Nanobody substitutions against a glutaredoxin

The target was a glutaredoxin from Actinomycetes: MNTSQSSEASLETGVRPSPSVTLLVTTGCQYCEDALAELSARADLGELELEVVFVESAYGRTLQTTHRPGMFPLVLLEGQRFSVGRLPRRKLDRTLARRAAR

The starting binder was a nanobody, numbered sequentially along its chain: QVQLQESGGGLVQPGGSLRLSCAASGFTLSRYQMYWVRQAPEKGLEWVSTITARRGRTYYKDSVKGRFTVSRDNAKNTLYLQMNSLKPEDAAQYYCARNSSSGYSFFYRGQGTQVTVSS

All structures and effects described here are a model's predictions, unverified by experiment.

The first step was S101Y, in the binder's CDR3 loop, where serine lay against target S40 and A41 and hydrogen-bonded to D44. The variant was predicted to bind far worse than the starting design, which remained the template for further substitutions. It could not be placed reliably on the target, perhaps because the large ring did not fit these surroundings.

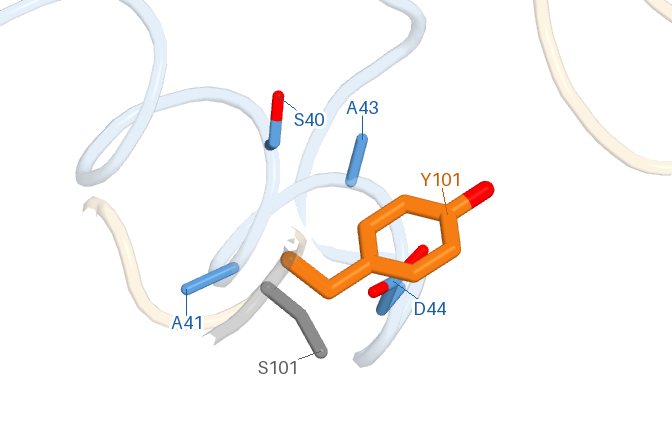
S101Y near target S40, A41 and D44, with the old side chain gray, the new one orange and target residues blue. Dashes in these pictures mark polar contacts in a single prediction; the text goes by what most predictions agree on, which may be fewer bonds.

S101Y+Y104N paired that substitution with one at a CDR3 tyrosine that had no steady target contact. Predicted affinity fell far below the template's. No clear binding mode emerged, so trimming position 104 apparently did nothing to accommodate Y101.

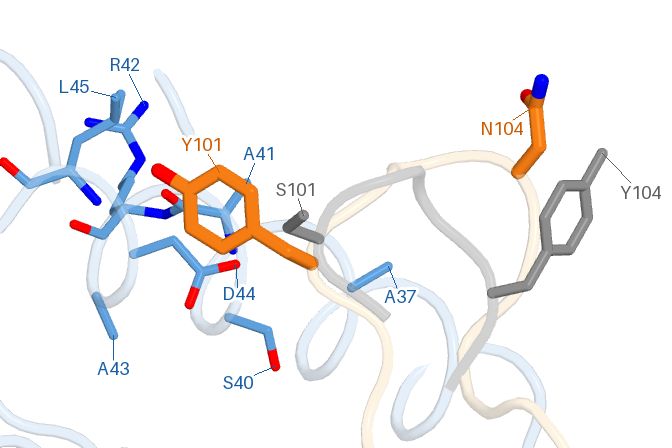
S101Y+Y104N near target A37, S40, A41 and D44.

The binder was next changed by R31K+S101Y, which also replaced a CDR1 arginine with no lasting hold on the target. What followed was a large loss of predicted binding. Placement was uncertain, and exchanging one positive side chain for another probably changed little around Y101.

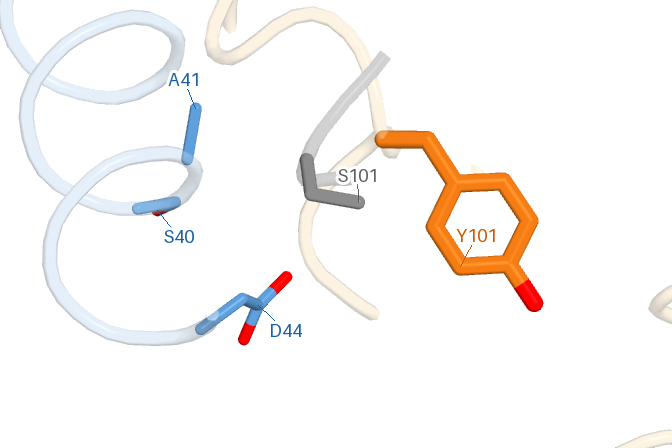
S101Y, from R31K+S101Y, beside target S40, A41 and D44.

F106T replaced a CDR3 phenylalanine that rested on F54, in a target strand. In the model it looked like a far worse binder. Its contacts could not be resolved, but small, polar threonine would be expected to cover F54 poorly.

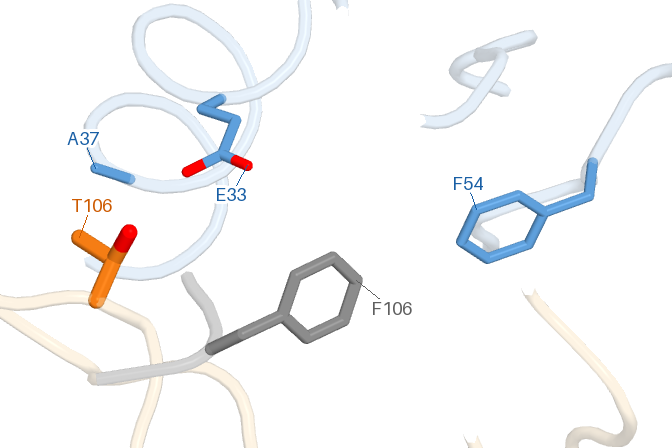
F106T with target E33, A37 and F54.

F106H put histidine at the same contact with target F54. Computed affinity declined sharply. The binder found no settled position, suggesting that a smaller, more polar ring could not stand in for phenylalanine.

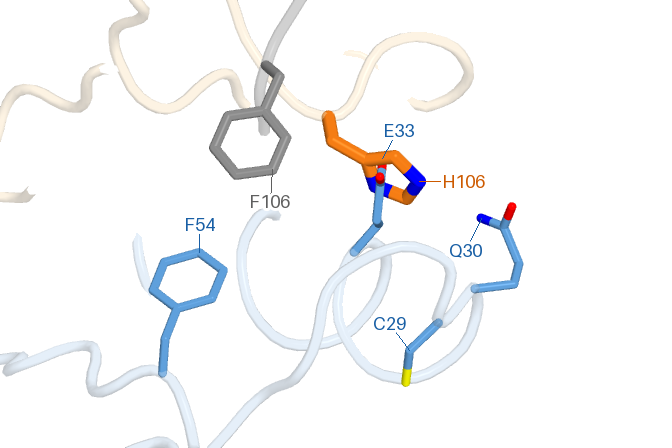
F106H with target Q30, E33 and F54.

F106I exchanged the ring facing target F54 for a branched hydrocarbon. Predicted binding was severely impaired, with no dependable picture of the complex. Hydrophobicity alone seemed insufficient, so phenylalanine's size and flat shape probably mattered too.

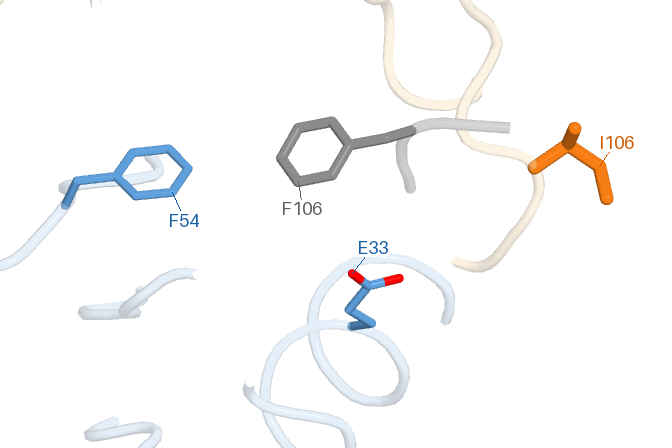
F106I with target E33 and F54.

S105R altered a CDR3 serine that grazed E33 on a target helix. The variant was modelled as a worse binder, and its position was unclear. Arginine can pair with glutamate, but here its bulk may have outweighed any attraction.

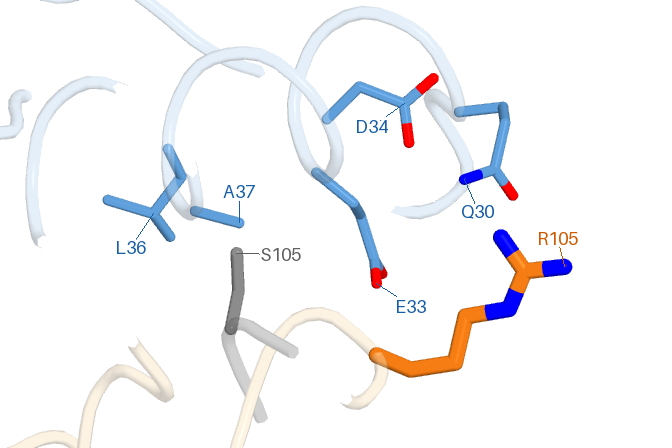
S105R near target E33, D34 and A37.

Y32T+S101Y changed a CDR1 tyrosine that brushed target D44, together with the serine touching S40, A41 and D44. Predicted affinity improved greatly, and this variant became the template.

Binder T32 made no steady contact, while Y101 lay against target S40 and D44 and hydrogen-bonded to D44. Elsewhere, binder N99 gained a hydrogen bond to target S40, and binder F106 gained contact with target V52. Since S101Y alone had fared badly, Y32T made the difference in this pairing, possibly by clearing room for the new ring. Y32T was never tried alone, so the contribution of Y101 remained unknown.

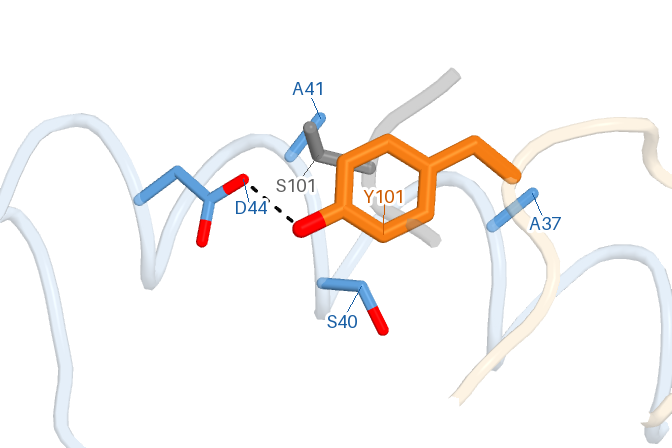
S101Y, from Y32T+S101Y, with target A37, S40, A41 and D44.

The new template was changed by S105M, at the serine lightly touching target E33. The result was a steep drop in predicted binding, without a trustworthy placement. Methionine is uncharged, which pointed to size as the problem it shared with arginine.

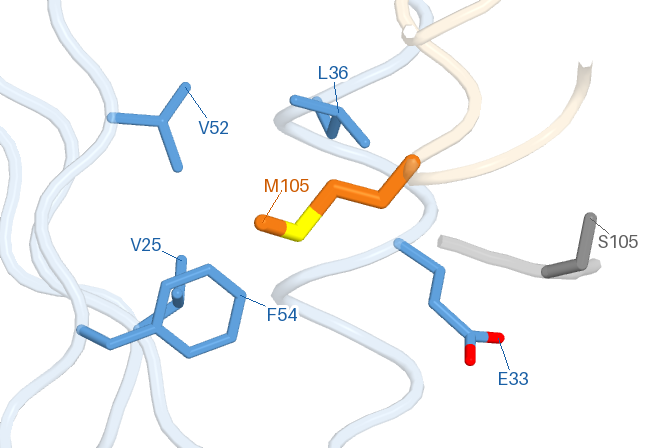
S105M near target E33, L36, V52 and F54.

Y35L+Y59I removed two binder tyrosines. Y35 in CDR1 touched target F54, while Y59 in CDR2 hydrogen-bonded to target E51 and leaned on both E51 and the target's own Y59. The variant looked like a far worse binder in the prediction, and its contacts were uncertain. Both replacements lack a ring and a hydroxyl, but the cost could not be assigned to either one.

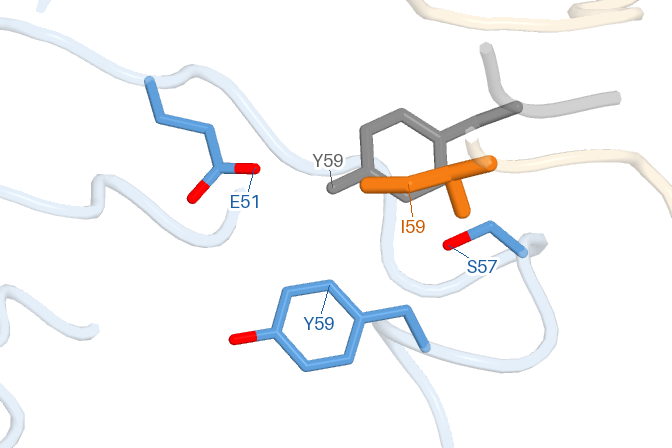
Y59I, from Y35L+Y59I, with target E51, S57 and Y59.

Q33N shortened a CDR1 glutamine that sat against target V52 and hydrogen-bonded to its backbone. Computed affinity fell far below the template's, and no reliable arrangement emerged. Asparagine keeps the amide but is one carbon shorter, probably too short to reach the strand.

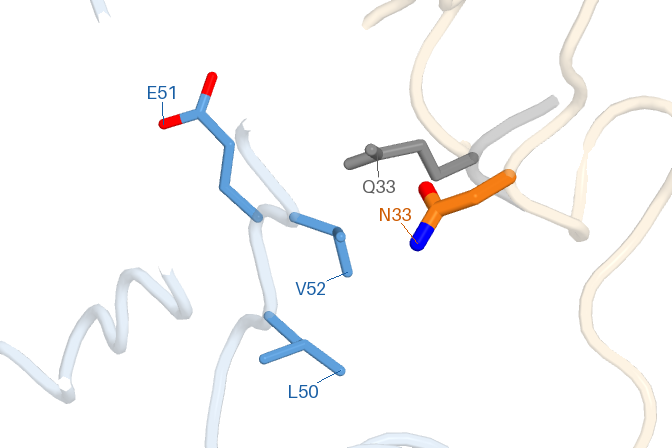
Q33N beside target L50, E51 and V52.

F107Y added a hydroxyl to a CDR3 phenylalanine that, in this template, rested on target F54. A large impairment of predicted binding followed. The complex was poorly defined, perhaps because the hydroxyl crowded a nonpolar spot or was buried without a partner.

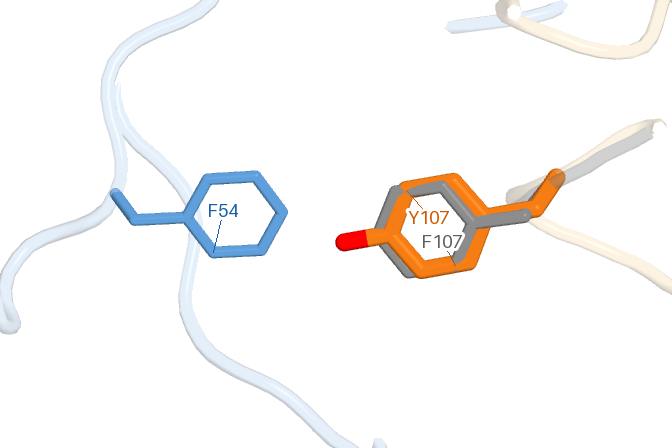
F107Y with target F54.

F106N replaced a ring that by now nestled among target V25, C32, E33, L36, V52 and F54. The variant was predicted to be a far worse binder and could not be positioned with confidence. A small polar amide likely suited this mostly hydrophobic patch between helix and strands poorly.

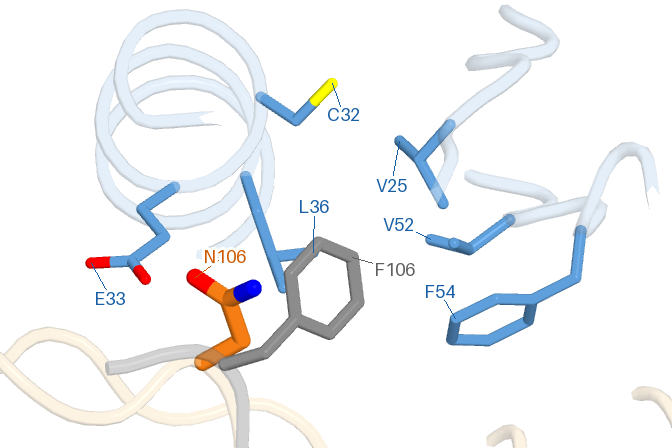
F106N among target V25, C32, E33, L36, V52 and F54.

F106V offered the same patch a small hydrophobic side chain. Modelled affinity declined steeply, and the new contacts were unresolved. Like isoleucine earlier, valine probably could not fill the space the ring had occupied.

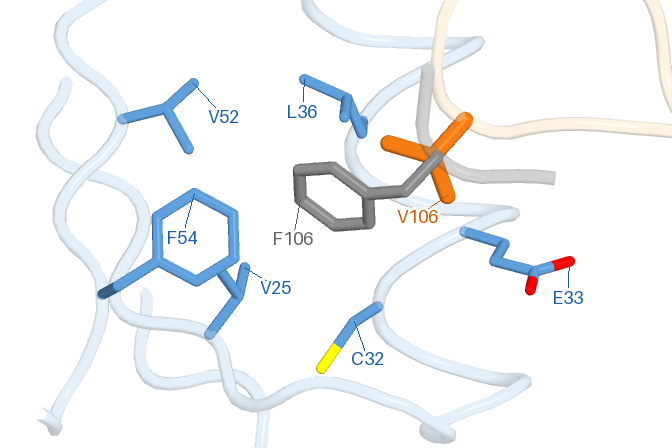
F106V among target V25, C32, E33, L36, V52 and F54.

S105K put lysine in place of the serine skimming target E33. Predicted binding suffered badly. K105 made no steady target contact, and binder F106 lost its contact with target V52, suggesting that a long side chain at 105 disturbed the neighboring ring.

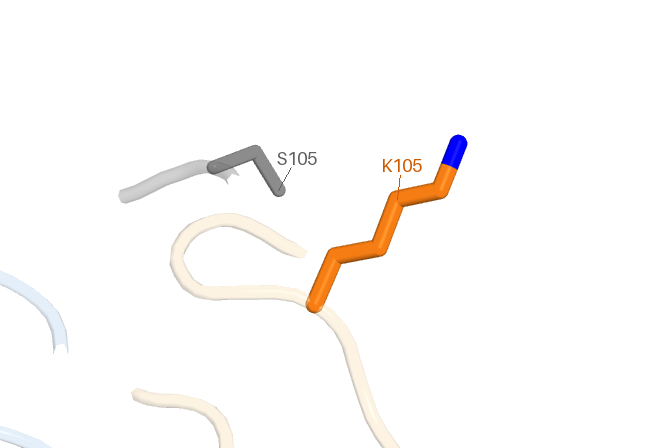
S105K, with no target residue close enough to be drawn.

S102D changed a CDR3 serine that only just reached A37 on the target helix. In the model it looked like a better binder, and it became the template. D102 touched A37 just as lightly, so the contacts did not explain the gain.

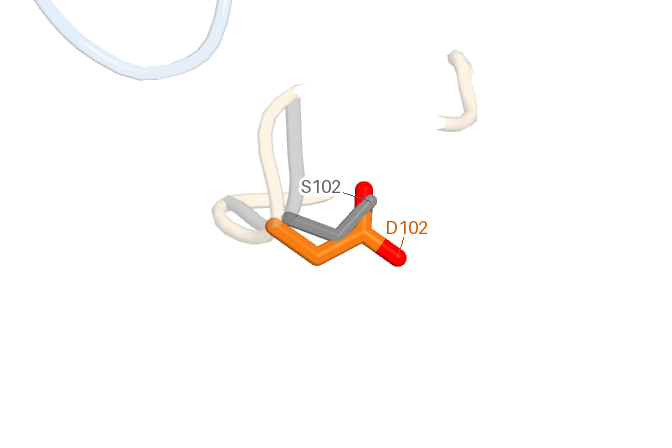
S102D, with no target residue near enough to be shown.

Y35A stripped the ring from the CDR1 tyrosine lying against target F54. Predicted affinity dropped far below the new template's. Binder A35 had no steady contact, and F106 lost touch with target V52. The tyrosine may both cover F54 and help seat CDR3.

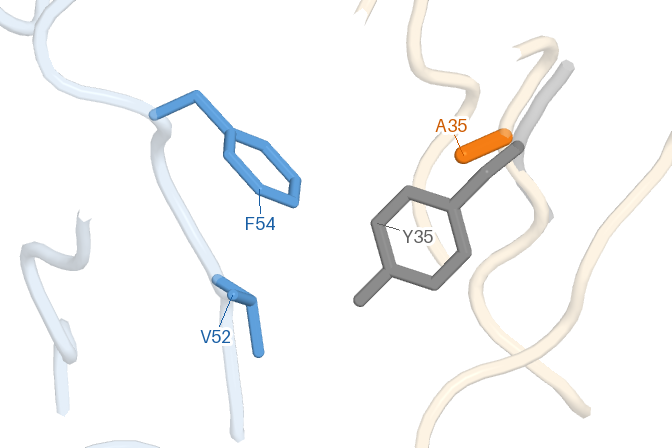
Y35A with target V52 and F54.

The binder was then changed by F107L, at another ring touching target F54. What followed was a large loss of computed binding and an uncertain placement. Together with F107Y, this suggested a preference for a flat, wholly nonpolar ring.

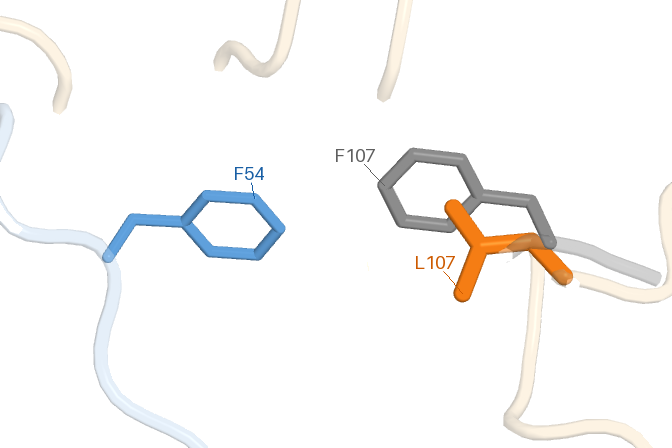
F107L with target F54.

Q33Y+Y104H replaced the glutamine bonded to the backbone of target V52 and a tyrosine that now grazed target E33. The variant was modelled as a far worse binder, with no clear binding mode. Loss of the backbone hydrogen bond would fit the Q33N result, though neither of these two substitutions was tested alone.

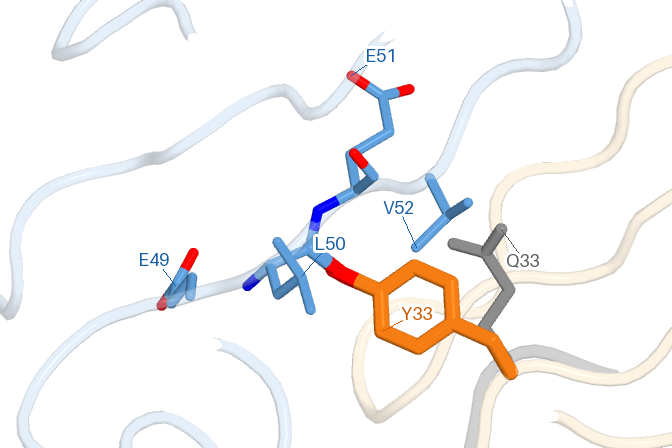
Q33Y, from Q33Y+Y104H, near target E49, L50, E51 and V52.

The best design overall carried Y32T+S101Y+S102D, had a confidently modelled interface, and was predicted to bind far better than the start: QVQLQESGGGLVQPGGSLRLSCAASGFTLSRTQMYWVRQAPEKGLEWVSTITARRGRTYYKDSVKGRFTVSRDNAKNTLYLQMNSLKPEDAAQYYCARNSYDGYSFFYRGQGTQVTVSS

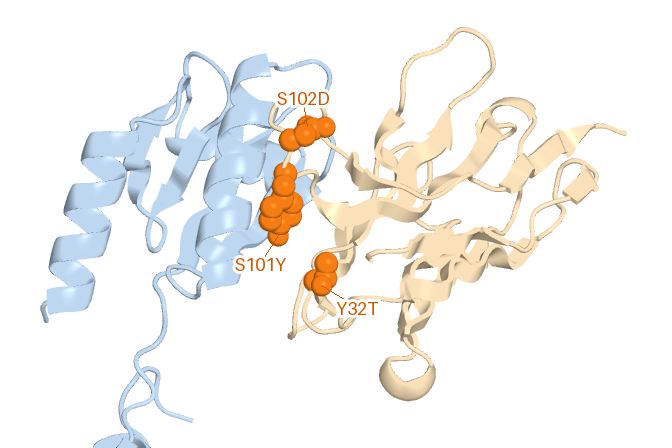
The final complex, with the target pale blue, the binder pale orange and the side chains changed by Y32T+S101Y+S102D as orange spheres.

Against this target, the predictions favored aromatic side chains around target F54: binder Y35, F107 and especially F106, which also reached V25, C32, E33, L36 and V52. They favored glutamine at binder position 33 for the backbone of target V52. Along the target helix, they favored binder Y101 bonded to D44, provided T32 accompanied it, with N99 bonded to S40 and aspartate at 102. Binder W47 on target F54, binder Y59 bonded to target E51 and a salt bridge from binder D62 to target R61 also contributed contacts, though none was tested individually.

The predictions argued against shrinking the rings at binder positions 35, 106 and 107, adding polarity at 106 or 107, shortening Q33, and combining Y101 with Y32. They also favored keeping a small serine at 105, even with a target glutamate close by.